The target is an amino acid ABC transporter substrate-binding protein from Bacillales.

Target sequence: MKKTINGISVMLLTMTLLIAGCGQSSPAPAGGDGGQAPAPAAGGSSMTKEAGVFTYAASGEYQPFSYFKDGQLTGFDIEIGEEIAKRLGLEPKAVTSPFSGIIAGVKEGRYDAAIASHAITDERKQQVDFADPYYLSGGQLFTRPDSDVSTLEALKGKEVAVALGTTHEKMAREYTDNIKTYDSDVTAMRALEQGKHDVVITDSVVGEIAIQQGLKIKKSGAALTEVQHGIAVRKGNEELLKKINEALKQMHEDGTYLKLSEKYFQRDISKKD

Starting binder sequence: MDEEERRRRRELFRMAREYAEMMKEAEKEDDEEDRRKKRREADDLYRRIMEMLSSFPEDFVYEVFISIRQLLN

In silico complex, binder last:
Amino acid sequence: MKKTINGISVMLLTMTLLIAGCGQSSPAPAGGDGGQAPAPAAGGSSMTKEAGVFTYAASGEYQPFSYFKDGQLTGFDIEIGEEIAKRLGLEPKAVTSPFSGIIAGVKEGRYDAAIASHAITDERKQQVDFADPYYLSGGQLFTRPDSDVSTLEALKGKEVAVALGTTHEKMAREYTDNIKTYDSDVTAMRALEQGKHDVVITDSVVGEIAIQQGLKIKKSGAALTEVQHGIAVRKGNEELLKKINEALKQMHEDGTYLKLSEKYFQRDISKKD
Amino acid sequence: MDEEERRRRRELFRMAREYAEMMKEAEKEDDEEDRRKKRREADDLYRRIMEMLSSFPEDFVYEVFISIRQLLN
Repeated sequence: MKKTINGISVMLLTMTLLIAGCGQSSPAPAGGDGGQAPAPAAGGSSMTKEAGVFTYAASGEYQPFSYFKDGQLTGFDIEIGEEIAKRLGLEPKAVTSPFSGIIAGVKEGRYDAAIASHAITDERKQQVDFADPYYLSGGQLFTRPDSDVSTLEALKGKEVAVALGTTHEKMAREYTDNIKTYDSDVTAMRALEQGKHDVVITDSVVGEIAIQQGLKIKKSGAALTEVQHGIAVRKGNEELLKKINEALKQMHEDGTYLKLSEKYFQRDISKKD
Repeated sequence: MDEEERRRRRELFRMAREYAEMMKEAEKEDDEEDRRKKRREADDLYRRIMEMLSSFPEDFVYEVFISIRQLLN
């Protein structure tokens, strides 16, 4: 039996290392007193919490964005962070935290950035700043390969499966009363593959991942909504935000972004599909 | 899979939904002390979820994490 169970242990070890790493941190950089050159050439008040290092958080629980492979944290979000650090002249330091705590960690200065697939929302923008979106998703219909259902209007008379409590459930209820709720999107999609229901509504990228993992269903029709995903930084860290945006732009212009996107998703996820 | 394991799986998803709701409520709380209290309660539930997940296969652990993300993101 493989030890999938130690995902908790990995997170605890990561948290422990973060606590131990704080022992030598200066509470305030001396460079805040004016009159000095950009130090460490980054300009005064320290663009990052540790000089020369770009610390960024991901969940480690969302393959292929961030996950552990052979004990090593990897994935699309991790490699995006590595490329950004490289272009900023900084050493990359990827750390994990439960998804729900990552924005708070950025706000509180525990990380320089979150590269963890966060939807950009007005509520989150009140807590942190976001760089330019680095990928798109949205609500999406999924069907068995032989189905011709491809629009919300075509849901009339069809049975729709959704995960309970999600925005996809709310959307489906606007178009039909014939709804089956499941505990998870994964279970709903599995039921669809097995011949139950006519349609699943879920996030486009979540469903694409399931298809890449072998589930015999298809995306059907255009994306129903657009969800922009962004890198979060602490509010007011304008220098870091600007440099992240410049790095993202460079990655698009020189083909690095496309190469990473195709490696993990077999398409450019910065665009609607 | 037997009925006891199916019940444990349903309970984990129920706990995941409860956790997501607690986190959403904490995020909406204006008072910083009350927000921190609500987050600590959610953290306790998260820890219990992780402890229970320690006995499940990797694919189910992944499914629970996807469920939490879809509720919170």

Every structure and effect described here is computed rather than measured.

Can you say what Y62H and E63L do to the binder's predicted interaction with the target? They loosen it. In the binder's third helix, Y62 hydrogen-bonds to the backbone of target Q63, a link histidine does not keep. Binder E63 hydrogen-bonds to target S184 and T187 and forms a salt bridge with R190, whereas leucine only rests against V186. The lost polar contacts may explain the drop, and the starting design remains the incumbent.

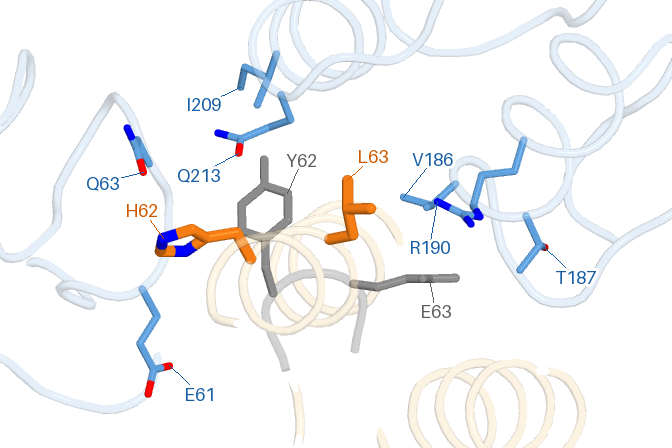
Binder swaps E63L and Y62H near target Q63, V186, T187 and R190, with old side chains gray, new ones orange and target residues blue. Here and below, any dashes link polar atoms that lie close in one sampled model; the text goes by what most predictions agree on, which may be fewer bonds.

Would Y46D and Q70M tighten or loosen the modelled grip? Neither, it seems. Aspartate in the second helix gives up the tyrosine's hydrogen bond to target E61 and its packing on P98. Methionine in the third keeps the glutamine's contact with target D185 and adds the nonpolar V206. A loss and a gain may cancel, and the mutant is set aside.

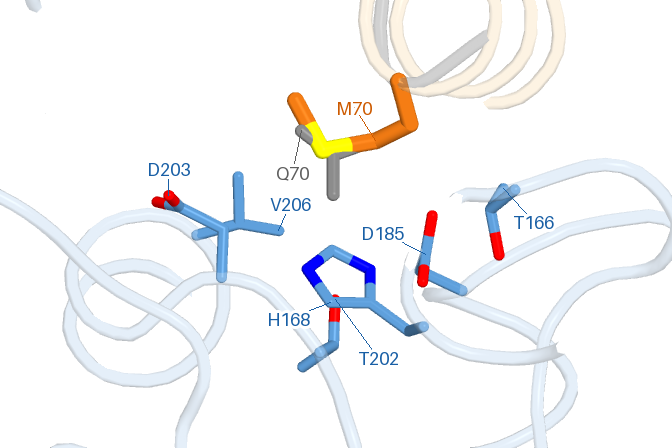
Q70M near target D185, D203 and V206.

What are F13L, S54Y, R69M and L72I expected to do to binding? Diminish it greatly. In the incumbent, F13 lies against target D183 and S184, R69 hydrogen-bonds to target S59 and the A116 backbone, and L72 rests on target F99 and S100. Binder S54 has no stable partner. The mutant cannot be placed reliably on the target, so there are no new contacts to explain the loss, and it is dropped.

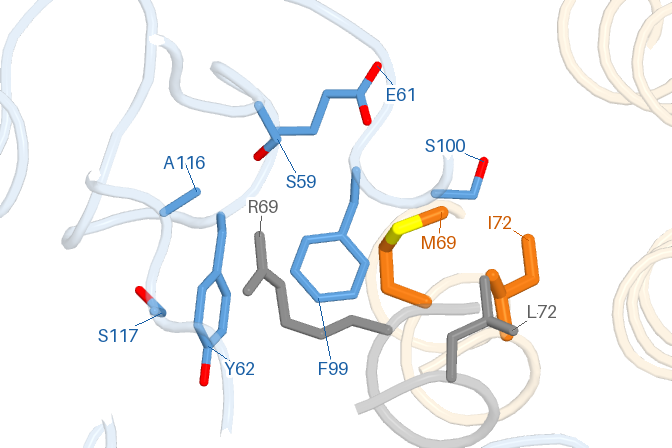
R69M and L72I laid onto the earlier design's pose, near target S59, Y62, F99 and S100.

In your opinion, do M50K and S67H push predicted affinity up or down? Up. Binder M50 has no lasting contact, but lysine there forms a salt bridge with target E61. Binder S67 only grazes target D183 and S184, while the longer histidine hydrogen-bonds to the D183 backbone. Either new link could account for the gain, and this mutant becomes the incumbent.

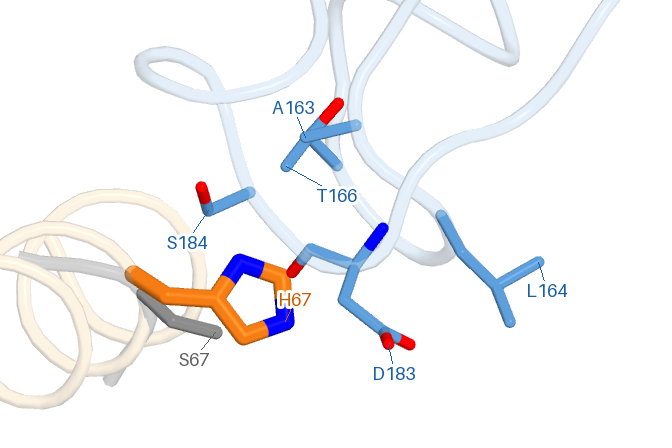
S67H near target L164, D183 and S184.

Assume R17K and E27Q are introduced. Is binding predicted to drop? Yes, steeply. In the first helix, R17 lies along target L164 and pairs with D183. Lysine keeps the charge but loses the salt bridge and only brushes L164. Binder E27 has no stable contact here, and glutamine merely skims target E123 and Q127. Arginine's reach and broad charged tip probably matter, and the incumbent stays.

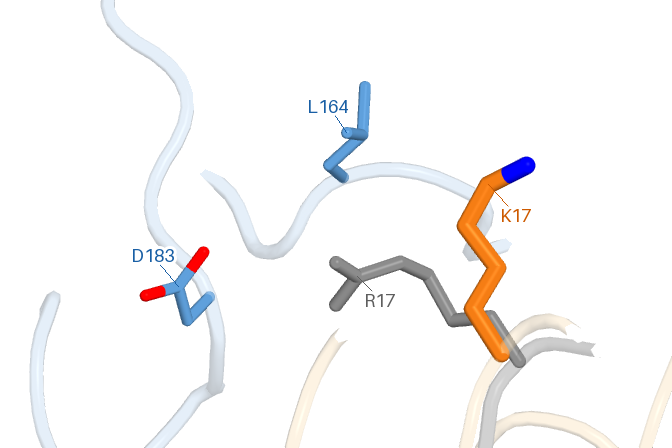
R17K beside target L164 and D183.

Are H67Y and R69A tolerated without loss of predicted affinity? No, it falls. Tyrosine spreads over target A163, L164, D183 and S184, trading the backbone hydrogen bond to D183 for one to L164. Alanine still touches target Y62 but loses the arginine's hydrogen bonds and its packing on F99, and binder N73 slips off target F99 and H118. The thinner packing around F99 may be the cost. Neither swap is kept.

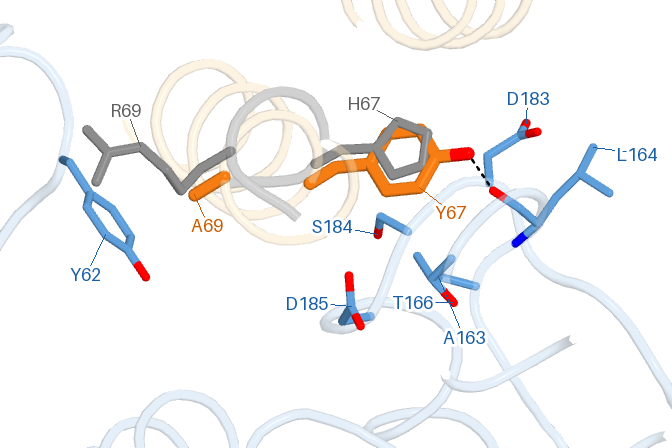
H67Y and R69A near target Y62, L164, D183 and S184.

What do K37R, I66V and L72F do to the modelled interaction? They loosen it sharply. Binder position 37 stays clear of the target, and valine packs on target Y62 and V206 where isoleucine scarcely reaches V206. Phenylalanine covers target F99 and S100, but the backbone hydrogen bond from position 72 to target R124 disappears, and binder N73 leaves F99. The bulky ring may unseat the binder's tail, so the incumbent stands.

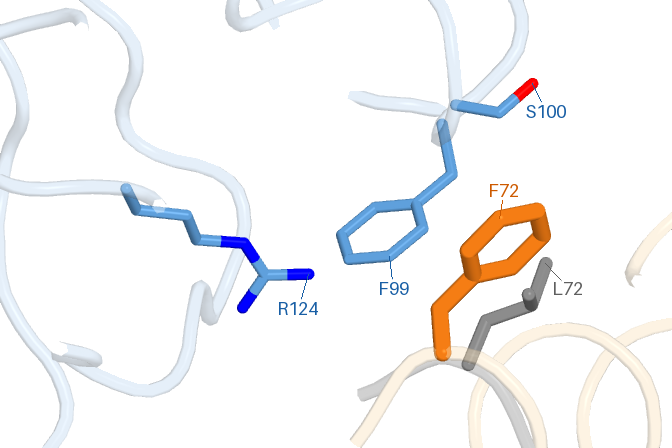
L72F near target F99, S100 and R124.

Would R39Q, Y46S, K50F and F65L tighten or loosen the predicted grip? Loosen it considerably. Glutamine loses a faint contact with target A104, serine loses the tyrosine's hold on target E61 and P98, and phenylalanine removes the salt bridge to E61. The binder shifts, with F50 against target L12, M15 and I19, and L65 touching M11 as well as E61. This greasy stretch near the target's N-terminus seems a poor substitute for the links to E61, and the mutant is discarded.

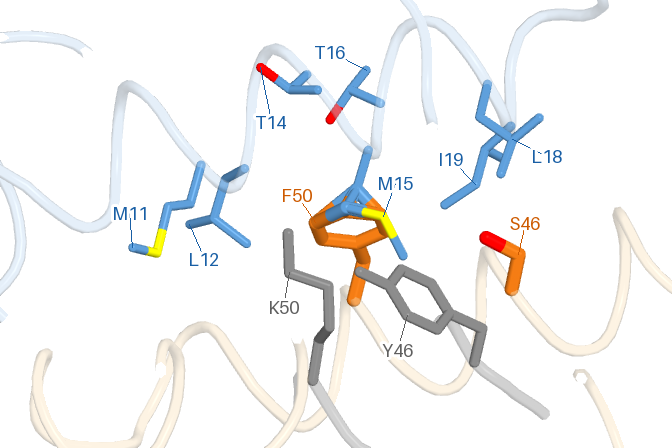
K50F and Y46S, with target M11, L12, M15 and I19.

What are M23F, E63F, I66M and H67Y likely to do to computed binding? Reduce it a great deal. Binder F23 sits on target S100 as methionine does, M66 reaches target Y62 and V206, and Y67 again exchanges the D183 backbone for that of L164. Binder F63 lies against target V186 and R190 without the glutamate's hydrogen bonds or salt bridge. Extra bulk apparently fails to repay the lost polar links, and none of these swaps carries forward.

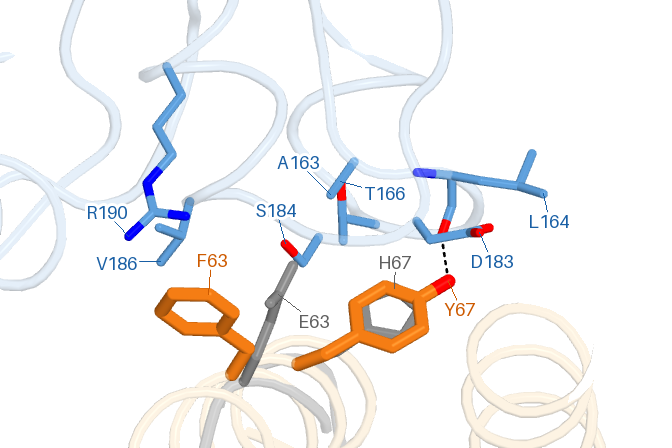
H67Y and E63F near target L164, D183, V186 and R190.

Which way do F65N, R69M and Q70M move predicted affinity? Up. Asparagine touches target E61, as phenylalanine does. Binder M69 gives up the arginine's hydrogen bonds but, unlike alanine, packs on both target Y62 and F99. Binder M70 trades a hydrogen bond to target Y62 for packing on D203 and V206. Flexible nonpolar chains plausibly suit these aromatic and aliphatic partners, though both methionines appear earlier in mutants that bring no gain, so the credit belongs to the set. This is the new incumbent.

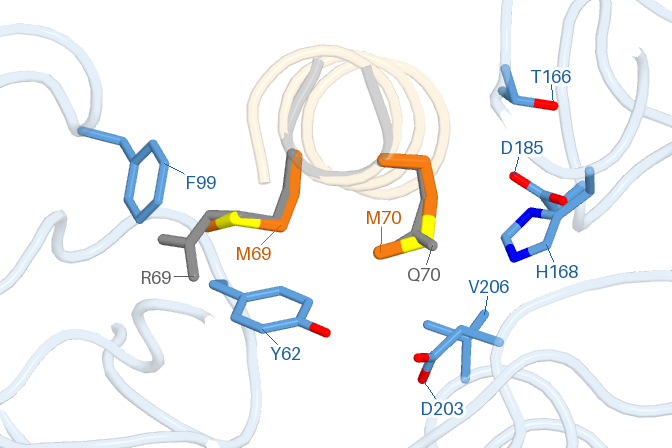
Q70M and R69M near target Y62, F99, D203 and V206.

Suppose F13I and L72A are made. Is binding predicted to drop? Yes, heavily. Isoleucine keeps target D183 but loses S184, and nearby binder R17 comes off target L164. Alanine preserves the backbone hydrogen bond to target R124 but is too short to reach F99 and S100. Packing shrinks at two sites, either of which could be responsible, and the incumbent holds.

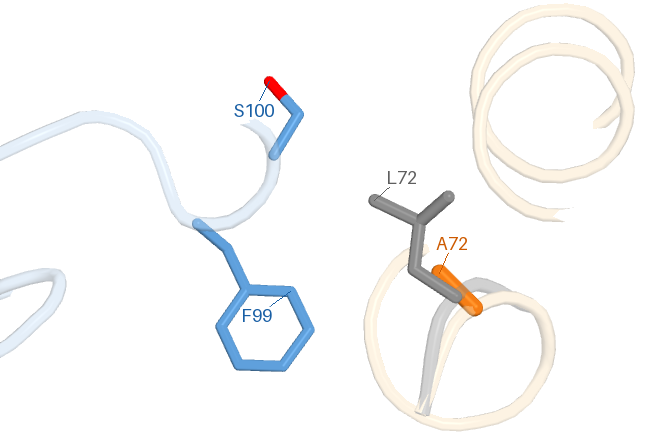
L72A beside target F99 and S100.

Can the binder take R35E, R39L and L72F without losing predicted affinity? No, it declines. Binder position 35 has no stable contact before or after, and L39 loses the arginine's light touch on target A104. Phenylalanine at 72 keeps target F99 but loses S100 and, once more, the backbone bond to R124. That repeat makes the ring the likeliest culprit, and the mutant is passed over.

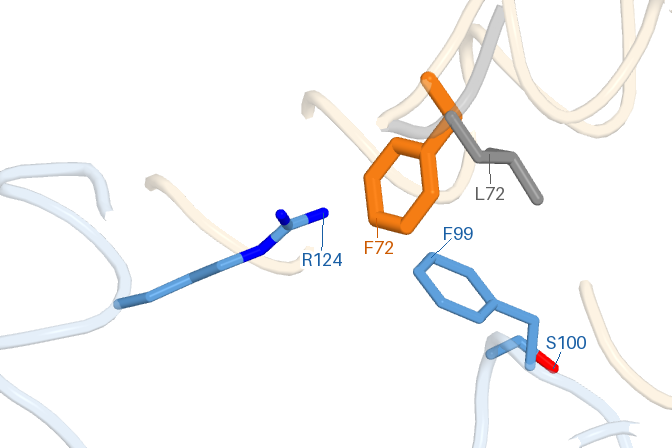
L72F beside target F99, S100 and R124.

How do R17H, Y62G, L71N and N73S affect the modelled interaction? They weaken it severely. Histidine loses the salt bridge to target D183, glycine abandons target Q63 and V186, and asparagine barely reaches T166 where leucine packs on target G165 and T166. The terminal serine still holds target A119 and R124 through its backbone. The binder shifts, and its E63 and H67 lose their hydrogen bonds. Too many supports seem to go at once, and the incumbent remains.

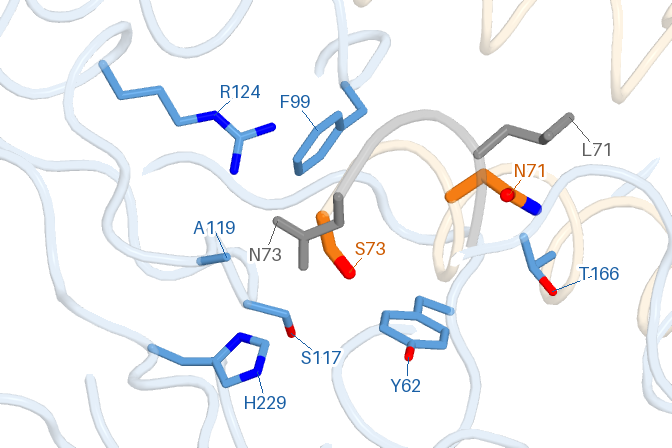
N73S and L71N near target F99, A119, R124 and T166.

Would M23G, R35E, R39L and N73Q tighten or loosen the computed grip? Tighten it. Glycine nearly gives up the methionine's contact with target S100, while L39 now settles on S100 and G101. Binder E35 packs on target A104 and pairs with K107, despite the like charge of E108 nearby. Binder Q73 loses the asparagine's packing on target F99 and H118 but holds A119 and R124 through its backbone, and binder E27 gains a salt bridge to R124.

R35E and R39L make no such contacts alongside L72F, so their setting matters. Perhaps removing the methionine lets the second helix draw closer. All four swaps enter the incumbent.

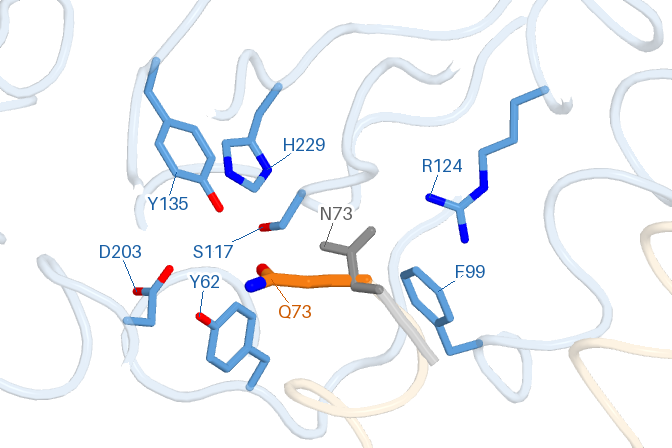
N73Q near target F99, S117 and R124.

What are R10L, D43L and E63K expected to do to binding? Little or nothing. Binder position 10 grazes target D183 either way, and L43 packs on target P98, which aspartate hardly reaches. Lysine at 63 loses the links to target T187 and R190, keeping V186 and a backbone bond to S184. Binder K28 gains a salt bridge to target E123. The gains may offset the losses, so the glutamate is evidently not indispensable, but the incumbent stays.

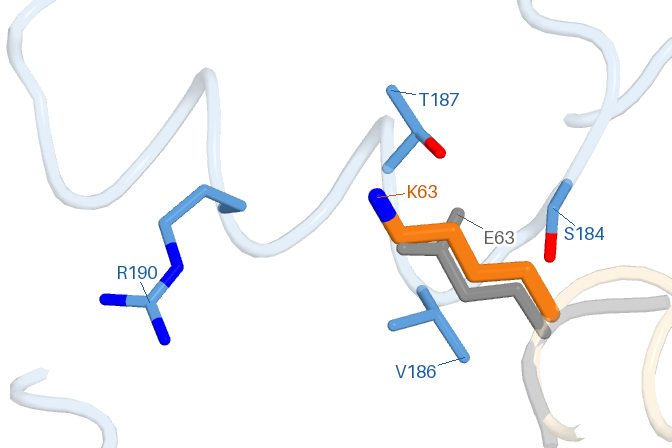
E63K near target S184, V186, T187 and R190.

Do you think E27K, E35K, F56R and E63Q push predicted affinity up or down? Far down. The lysines break the salt bridges to target R124 and K107, and K35 puts a positive charge beside K107. Binder position 56 stays off the target. Glutamine at 63 loses the pairing with target R190, though binder D59 picks it up. Since position 63 can lose that pairing without a net cost, the two charge reversals are the stronger suspects. The mutant is not kept.

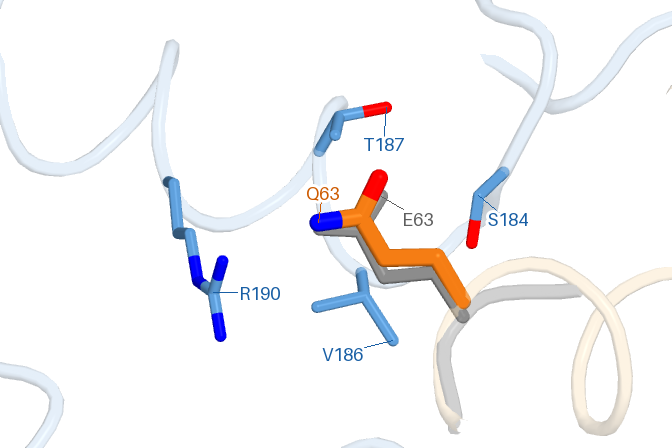
E63Q near target S184, V186, T187 and R190.

The best design therefore carries M23G, R35E, R39L, M50K, F65N, S67H, R69M, Q70M and N73Q. It is predicted to bind far better than the start, with a confidently modelled interface.

Final sequence: MDEEERRRRRELFRMAREYAEMGKEAEKEDDEEDERKKLREADDLYRRIKEMLSSFPEDFVYEVNIHIMMLLQ

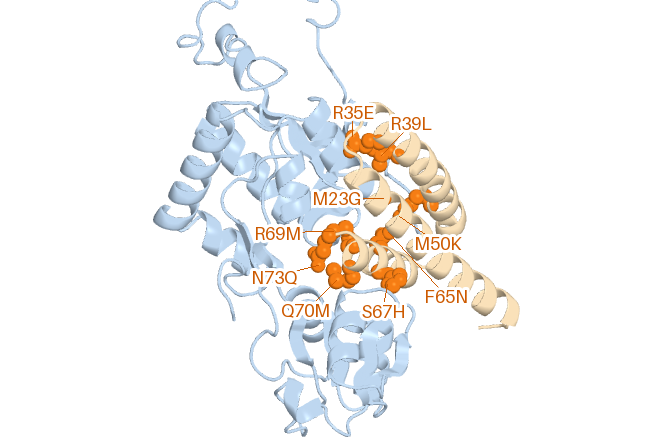
The final complex, with the target pale blue, the binder pale orange and side chains that differ from the start as orange spheres.

So what does this target want? With the caution that every swap is tested in company, the predictions favor a third helix with nonpolar side chains: methionines at 69 and 70 against target Y62, F99 and V206, leucine at 71 on G165 and T166, and leucine at 72 on F99. The binder's tail holds target A119 and R124 through its backbone.

Around that core, they favor F13, R17 and H67 facing target D183, lysine at 50 paired with target E61, and glutamates at 27 and 35 opposite target R124 and K107. Leucine at 39 fits alongside glycine at 23. Glutamate at 63 suits target S184, T187 and R190, although both it and binder Y46 can be replaced in some combinations.

The predictions argue against positive charges at 27 and 35, tyrosine at 67, alanine at 69, and replacing the binder's F13, R17 or L72, even with a close chemical relative.